Side-chain replacements in an antibody Fv against a Pseudidiomarina DUF4926 protein

The surface covered by this antibody is a patchwork of loops, short stretches of strand and a little helix on a DUF4926 domain-containing protein from Pseudidiomarina. It presents both hydrophobic and charged side chains.

Target sequence: MQTAIFSHDEAVSLIHCAVYPNTSADPSIAEIGVVVGLLDMNDEVELIVKFQSSVSQYTKSELISQFVIES

Starting Fv: VH: EVQLVQSGAEVKKPGESLNISCKASGYTFTDYGIAWVRQLPGKGLEWMGIIFPGLDLTRYSPSFQGQVTISADKSISTAYLQWRSLKASDSAVYYCAREGSYGRGLDLWGRGTLVTVSS VL: QSVLTQPPSVSGAPGQRVTISCAGSSSNLGDGNNVYWYQQLPGTAPKLLIYGNNKRPSGVPDRFSGSKSGTSASLAITGLQAEDEADYYCQSNMVSNPLLIVFGTGTKVTVL

Predicted starting complex, target first:
């Protein structure tokens, strides 16, 4: 069950932020992602995150369960 | 053959622009970050910033934000450090260094570029 | 700029043990981040000496060892040799943002 979702304004504010695993303080290059956009579908905003060799989409719940967002 | 080759020494005047380069060879350029490190004469190492070419991601030390531009050209495996207007206080050796995978630190260093800005 | 504090110099006779401290704060040297050490021989570029607090890259002699405790780290050199005369720097990443690198102030090791 997702208990929180991105607002559109929140998602826009995160574009260009880096993300890295919440399990490592010194993440490898392969583990670092960059928020490059958002996707507003199915009544939920998802972030589009670019990694070294892939692009993935995350709901807020999915993102914060795996990653820390660069402050 | 794994190496970072930096452009040669520079002698400049205050107010001039400068672009120094760091060419990577022997490894996949987009798999690593490239950091720039300043060393003022007789002083320690100062981190200036880092670029991750494979992510199009650049971050600066707060001390250098707005003072220099870090960029890369993936097609020729080259990172750059650029000044719009040099100051005499920019006289230093500038190193590029590769950010290693899996927490390996700055595991490959260029030989440095000596920049002399005469007032 | 955030910085790790090292003694300006340490010295020892050949064969002795020297240690170099690296003092940080909870913001730049804490639980969960790693400490790295670099050796800079006179007139040369730095070289990675220790990564991951206490690991040696291939080719680095085992007389170099690193440790980390609390907000401090230490590099030990045992069996000190003339070739160890160099500047030594610790490095960490900011705890709140591991993309931001922090160097120590540097320590000159002199072999007497």
């Amino acid at each position: 069950m997702q208990t929180a979702i991105f607002s559109h304004d929140e998602a826009v504010s995160l574009i260009h932020c880096a993300v890295y695993p919440n399990t490592s303080a010194d993440p490898s290059i392969a583990e670092i992602g960059v928020v490059v956009g958002l996707l507003d579908m199915n009544d939920e905003v998802e972030l589009i995150v670019k990694f070294q060799s892939s692009v993935s989409q995350y709901t807020k719940s999915e993102l914060i369960s795996q990653f820390v967002i660069e402050s | 053959e794994v190496q970072l080759v930096q452009s040669g020494a520079e002698v400049k005047k205050p107010g001039e622009s400068l672009n120094i380069s760091c060419k990577a060879s022997g490894y996949t350029f987009t798999d690593y970050g490239i950091a720039w490190v300043r060393q003022l004469p007789g002083k320690g190492l100062e981190w200036m910033g880092i670029i991750f070419p494979g992510l199009d991601l650049t971050r600066y030390s707060p001390s250098f934000q707005g003072q220099v531009t870090i960029s890369a050209d993936k097609s020729i495996s080259t990172a750059y450090l650029q000044w719009r207007s040099l100051k005499a206080s920019d006289s230093a050796v500038y190193y590029c260094a590769r950010e290693g995978s899996y927490g390996r630190g700055l595991d490959l260093w260029g030989r440095g570029t000596l920049v002399t800005v005469s007032s | 700029q955030s910085v790790l504090t090292q003694p300006p110099s340490v010295s020892g006779a050949p064969g002795q043990r020297v240690t170099i401290s690296c003092a940080g704060s909870s913001s730049n040297l804490g639980d969960g981040n790693n400490v790295y050490w670099y050796q800079q021989l006179p007139g040369t570029a730095p070289k990675l000496l220790i990564y991951g607090n206490n690991k040696r890259p291939s080719g680095v002699p085992d007389r170099f060892s690193g440790s980390k405790s609390g907000t401090s780290a230490s590099l030990a050199i045992t069996g000190l040799q003339a070739e160890d005369e160099a500047d030594y720097y610790c490095q960490s990443n900011m705890v709140s943002n591991p993309l931001l690198i922090v160097f120590g102030t540097g320590t000159k090791v002199t072999v007497l």

HC and LC mark the binder's heavy and light chains, each numbered sequentially. All structures and binding outcomes here are computed, not measured. Each trial modifies the incumbent, the best design so far, and is compared with it.

Trial 1 makes LC P98R in CDR-L3, where the proline rests against target Tyr20 and Pro27. Predicted binding comes out stronger than for the starting design. Arginine keeps those contacts and hydrogen-bonds to the target's Ser24 backbone, while its own backbone bonds to Tyr20. LC Ser96 also gains a bond to target Ser71. Arginine probably suits this loop because its long stem supplies packing while its tip reaches backbone oxygen. The replacement is kept.

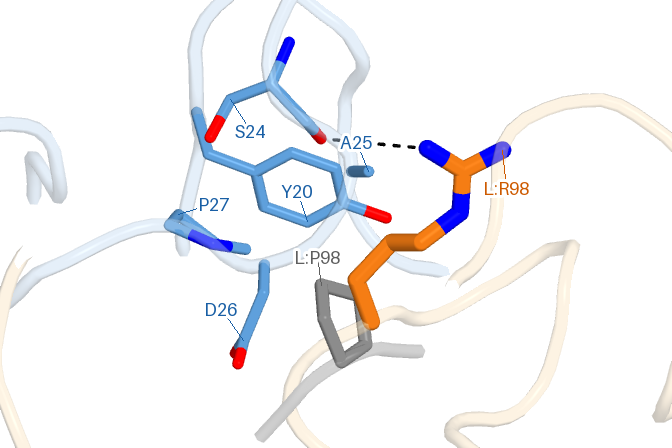
LC P98R beside target Tyr20, Ser24, Ala25, Asp26 and Pro27, with the old side chain gray, the new one orange and target residues blue. Each close-up shows one of several predicted models, with close polar atoms joined by dashes; a bond that most other predictions lack is treated as absent in the text.

Trial 2 makes HC D31Y in CDR-H1, where the aspartate hydrogen-bonds to target Gln52. The variant is likely to bind far less avidly than the incumbent. Tyrosine lies against Gln52 without making that bond, suggesting that the glutamine's amide needs a well-placed polar partner more than extra surface. Aspartate stays.

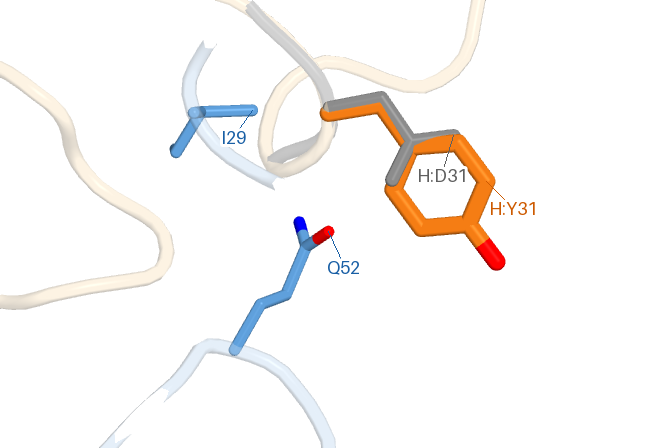
HC D31Y with target Ile29 and Gln52.

Trial 3 makes HC L55N in CDR-H2, where the leucine nestles among target Ile29, Ile32, Phe51 and Gln52. Predicted affinity falls far behind the incumbent's. The variant cannot be placed reliably on the target, so its contacts are unknown. Asparagine is close to leucine in size, which points to polarity as the likely problem on this mostly hydrophobic patch. Leucine stays.

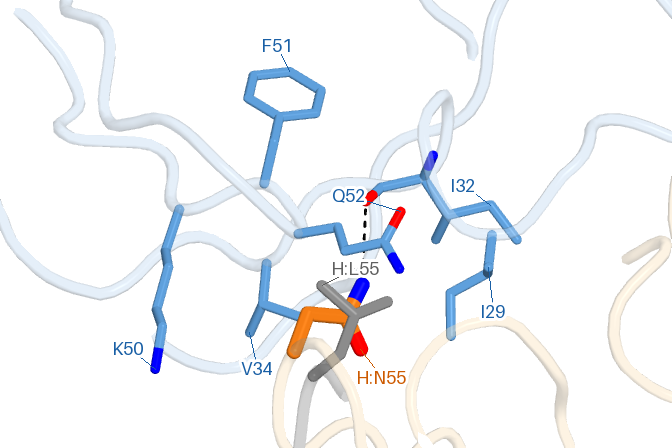
HC L55N with target Ile29, Ile32, Val34, Lys50, Phe51 and Gln52.

Trial 4 pairs HC G33A with LC N33T. The glycine has no consistent contact with the target, and the asparagine only grazes target Ala25. The binder bearing both is predicted to stick better than the incumbent. Alanine remains out of contact and threonine still grazes Ala25, but LC Arg98 now also presses against Ala25. The benefit may come indirectly through loop shape, and neither replacement can be credited alone. Both are carried forward.

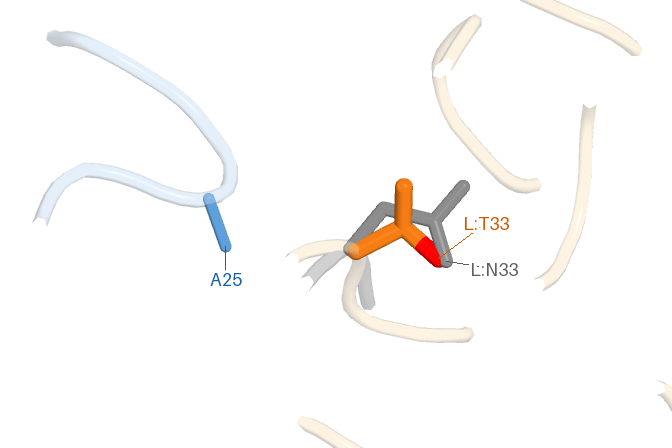
LC N33T with target Ala25.

Trial 5 makes HC Y102N in CDR-H3, where the tyrosine brushes target Ser28. The modelled interaction is preserved at about the incumbent's level. Asparagine makes no lasting contact, so the ring's slight touch appears to contribute little. The incumbent keeps its tyrosine.

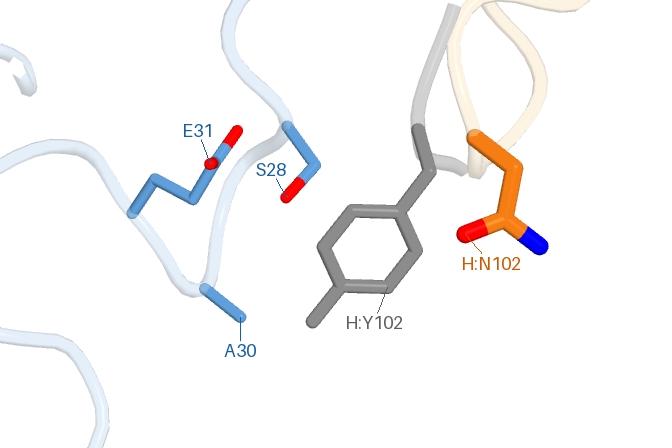
HC Y102N with target Ser28, Ala30 and Glu31.

Trial 6 makes HC Y32V in CDR-H1, where the tyrosine lightly touches target Ile29. Computed binding comes out about equal to the incumbent's. Valine makes the same glancing contact, which evidently does not require an aromatic ring. The replacement is not adopted.

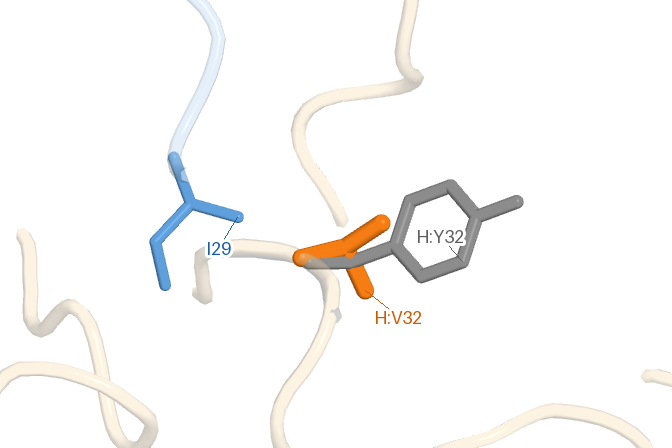
HC Y32V with target Ile29.

Trial 7 makes LC G32K in CDR-L1, where the glycine just reaches target Ala25. The variant is expected to bind more avidly than the incumbent. Lysine itself only skims target Asn22 and Ala25, but new hydrogen bonds join LC Asn93 to target Asp26 and LC Arg98 to target Asn22. It may help by settling the neighboring loops or by adding positive charge to face an acidic target. This variant becomes the incumbent.

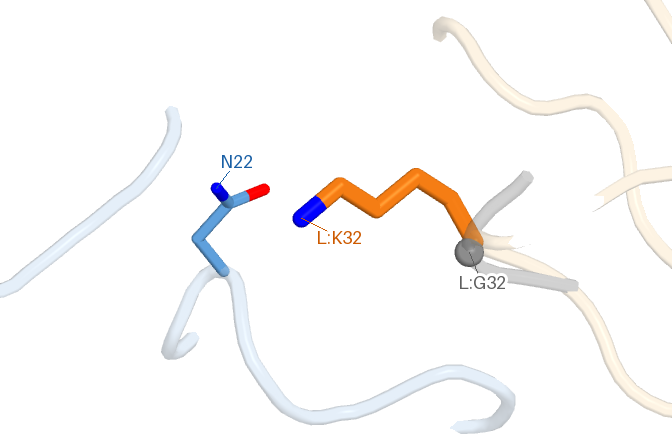
LC G32K with target Asn22.

Trial 8 combines HC R59K with HC G103L. The arginine, in CDR-H2, forms a salt bridge with target Glu70 and a hydrogen bond to the target's His16 backbone; the glycine, in CDR-H3, grazes target Asp26. Predicted affinity comes out far behind the incumbent's. Lysine keeps the salt bridge but misses His16, and leucine finds no stable partner. HC Ser101 and Arg104 gain contacts, while HC Leu55 loses target Ile29 and Gln52. Lysine may lack the reach and breadth to serve both partners, or leucine may distort CDR-H3; the trial cannot separate these. Neither is kept.

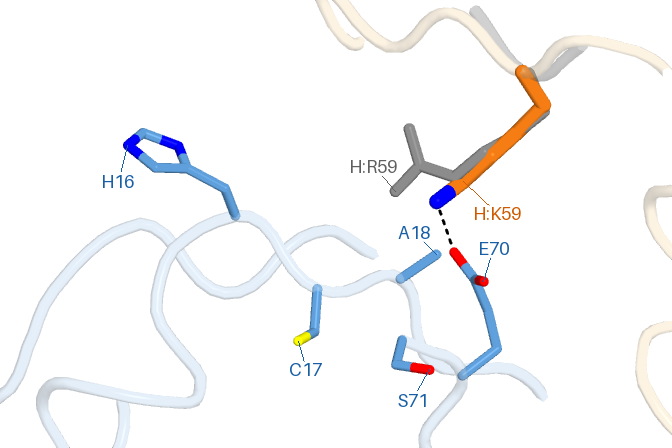
HC R59K with target His16, Cys17, Ala18, Glu70 and Ser71.

Trial 9 makes LC T33Y, at the threonine that grazes target Ala25. The binder bearing it is predicted to stick less well than the incumbent. Tyrosine does not engage the target, LC Asn34 shifts from target Ala25 to Asp26, and LC Tyr36 loses its packing against Asp26. A bulky ring here probably disturbs how CDR-L1 sits. Threonine stays.

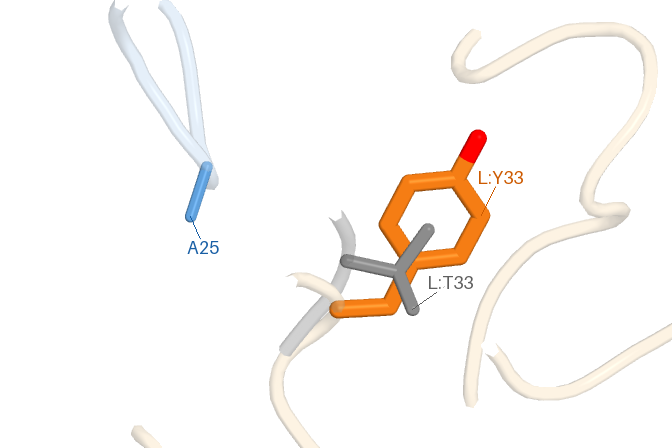
LC T33Y with target Ala25.

Trial 10 makes HC D56Y in CDR-H2, where the aspartate forms a salt bridge with target Lys50. The modelled interaction is undermined relative to the incumbent. Tyrosine makes no persistent contact, so the likely cost is a charge pair lost with nothing in return. Aspartate stays.

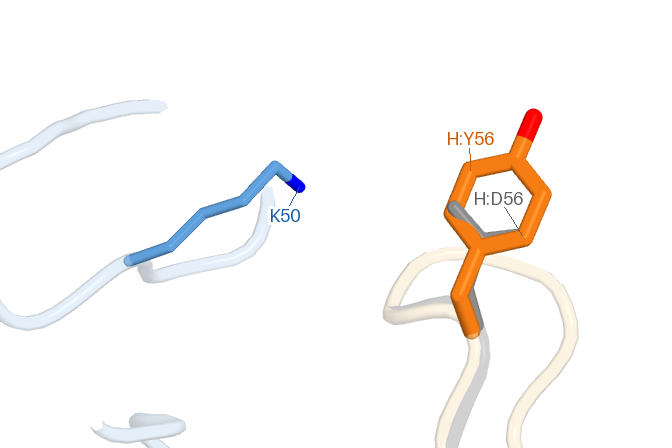
HC D56Y with target Lys50.

Trial 11 combines HC L57P with HC Y102P. The leucine lies against target Val34, and the tyrosine brushes target Ser28. Predicted binding comes out much weaker than for the incumbent. The prolines retain those contacts, but HC Leu55 moves from target Gln52 toward Val34 and Lys50, and HC Asp56 loses its salt bridge. This suggests that proline reshapes CDR-H2. However, tolerance of asparagine at HC 102 does not show that proline is harmless there. Both are discarded.

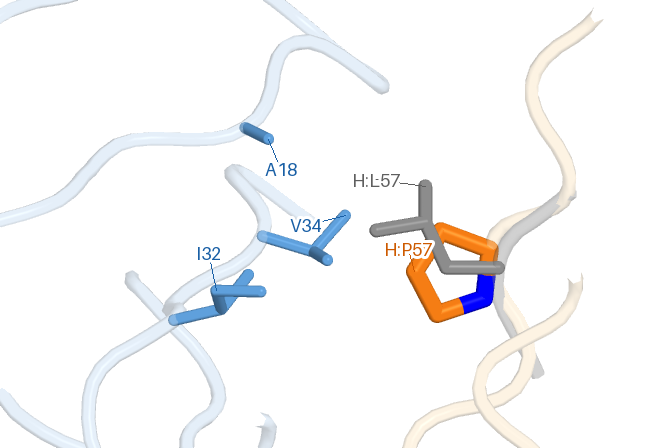
HC L57P with target Ala18, Ile32 and Val34.

Trial 12 combines HC D31L with LC R98Y. The aspartate bonds to target Gln52; the arginine lies along target Tyr20, Ala25 and Pro27 and hydrogen-bonds to Tyr20, Asn22 and Ser24. The variant is likely to bind far less avidly than the incumbent. Leucine bonds to Gln52 only through its backbone. Tyrosine keeps Tyr20 and Pro27 and adds a bond to Asp26, but gives up Asn22, Ser24 and Ala25. Either change could be costly, and the loss of the aspartate's side-chain bond echoes trial 2. Neither is kept.

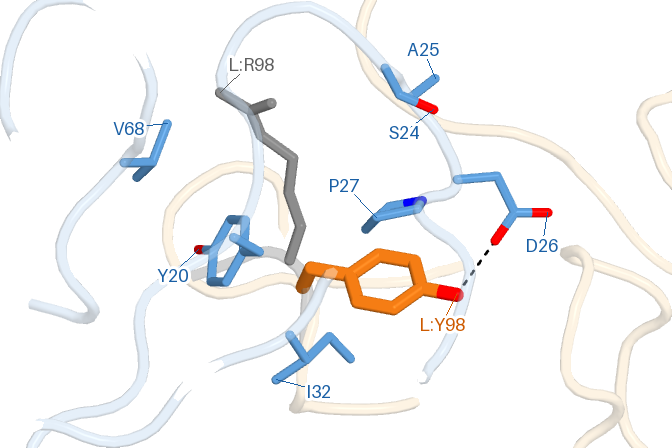
LC R98Y with target Tyr20, Ser24, Ala25, Asp26, Pro27, Ile32 and Val68.

Trial 13 makes LC V95G in CDR-L3, where the valine has a marginal contact with target Tyr20. Computed affinity comes out far behind the incumbent's. Glycine loses that touch, which hardly explains so large a drop. Contacts also rearrange around target Ala25 and Asp26, and HC Asp31 and Leu55 lose target Gln52 and Ile29, respectively. Valine may brace CDR-L3 and thereby position the whole Fv. It stays.

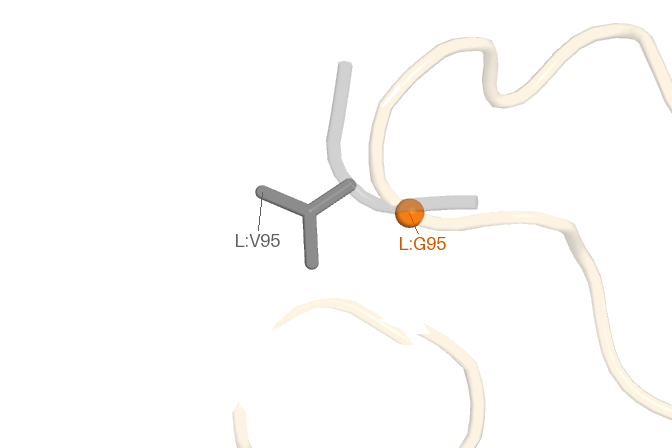
LC V95G, with no target residue near enough to be drawn.

Trial 14 combines HC T30S with HC G54K. The threonine's backbone bonds to target Gln52, and the glycine skims target Ile29 and Gln52. This binder is predicted to stick less well than the incumbent. Serine keeps the backbone bond, and lysine adds bonds to target Lys50 and Gln52. However, HC Asp31 loses its bond to Gln52, and HC Leu55 slides from Ile29 and Gln52 toward Val34 and Lys50. Crowding by lysine is plausible, though it is not tested alone. Both are dropped.

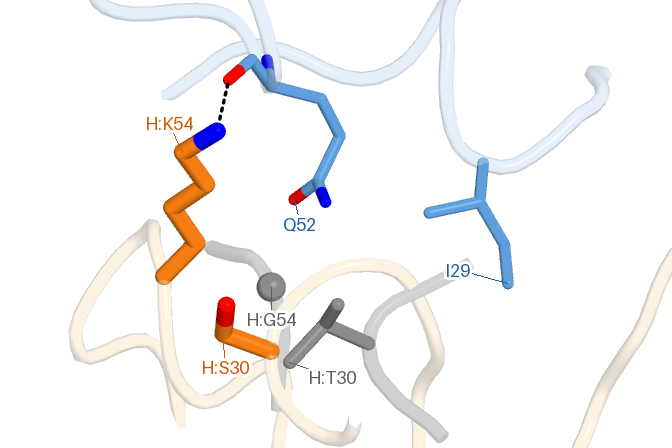
HC G54K and HC T30S with target Ile29 and Gln52.

Trial 15 combines LC S96L with LC N97D in CDR-L3. The serine's backbone bonds to target Ser71, and the asparagine lies against and hydrogen-bonds to target Glu70. The modelled interaction is severely undermined relative to the incumbent. Leucine only brushes target Tyr20 and Val68, aspartate puts a negative charge beside Glu70, and the bonds from LC Asn93 to target Asp26 and LC Arg98 to target Asn22 disappear. Repulsion and the lost Ser71 anchor may both contribute. Neither replacement is kept.

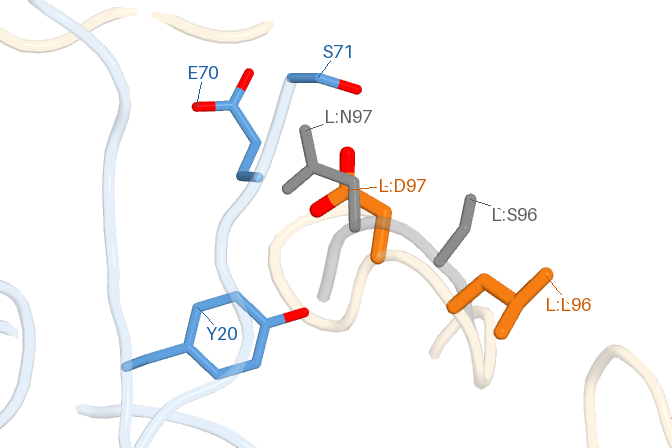
LC N97D and LC S96L with target Tyr20, Glu70 and Ser71.

Trial 16 makes LC L99K in CDR-L3, where the leucine sits among target Tyr20, Pro27 and Ile32. Predicted binding comes out far weaker than for the incumbent. No dependable arrangement of the complex emerges, probably because this hydrophobic site cannot accommodate a charge. Leucine stays.

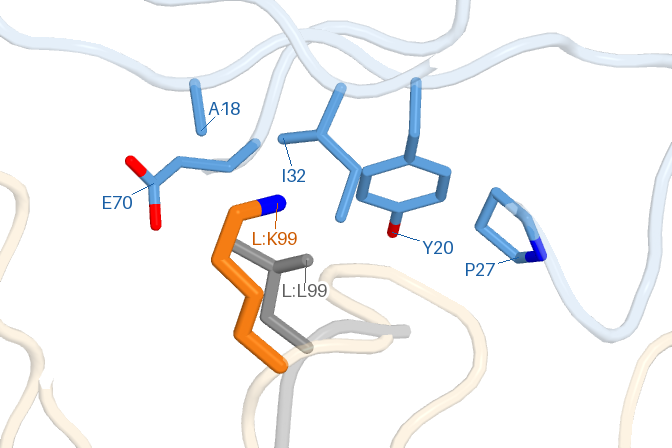
LC L99K with target Ala18, Tyr20, Pro27, Ile32 and Glu70.

The best design overall comes from trial 7 and carries HC G33A with LC G32K, N33T and P98R. Its interface is modelled with confidence, and it is predicted to bind far better than the starting Fv.

Final Fv: VH: EVQLVQSGAEVKKPGESLNISCKASGYTFTDYAIAWVRQLPGKGLEWMGIIFPGLDLTRYSPSFQGQVTISADKSISTAYLQWRSLKASDSAVYYCAREGSYGRGLDLWGRGTLVTVSS VL: QSVLTQPPSVSGAPGQRVTISCAGSSSNLGDKTNVYWYQQLPGTAPKLLIYGNNKRPSGVPDRFSGSKSGTSASLAITGLQAEDEADYYCQSNMVSNRLLIVFGTGTKVTVL

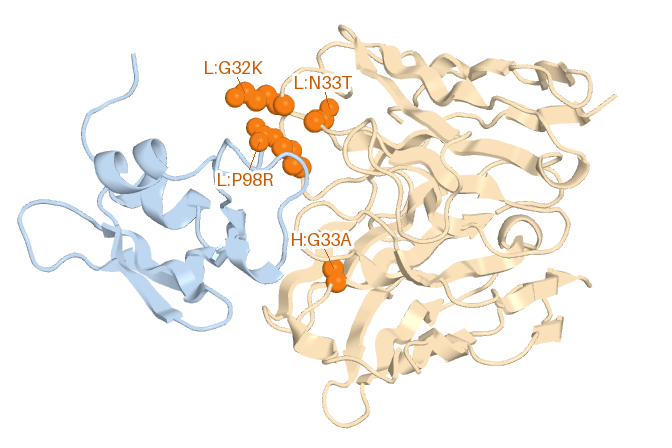
The whole final complex, with the target pale blue, the binder pale orange and side chains that differ from the start shown as orange spheres.

The predictions favor a hydrophobic center ringed by matched polar groups. HC Phe52, Leu55 and Leu57 cover target Ile29, Ile32, Val34 and Phe51, while LC Leu99 covers target Tyr20, Pro27 and Ile32. Around them, the models favor aspartate at HC 31 for target Gln52 and at HC 56 for target Lys50, with HC Arg59 and neutral LC Asn97 facing target Glu70. Arginine at LC 98 both packs against and bonds to the target loop from Tyr20 to Pro27, and LC Tyr36 and Asn93 bond to target Asp26. At the margins, the predictions favor lysine at LC 32, valine at LC 95 and the pairing of HC Ala33 with LC Thr33, while HC 32 and 102 each tolerate a smaller side chain.

They disfavor polar or charged replacements for HC Leu55 and LC Leu99, tyrosine in place of the interface aspartates or LC Thr33, and glycine at LC 95. With less certainty, because these come from paired replacements, they argue against an acid beside target Glu70, proline at HC 57 and large side chains in place of HC Gly54 or Gly103.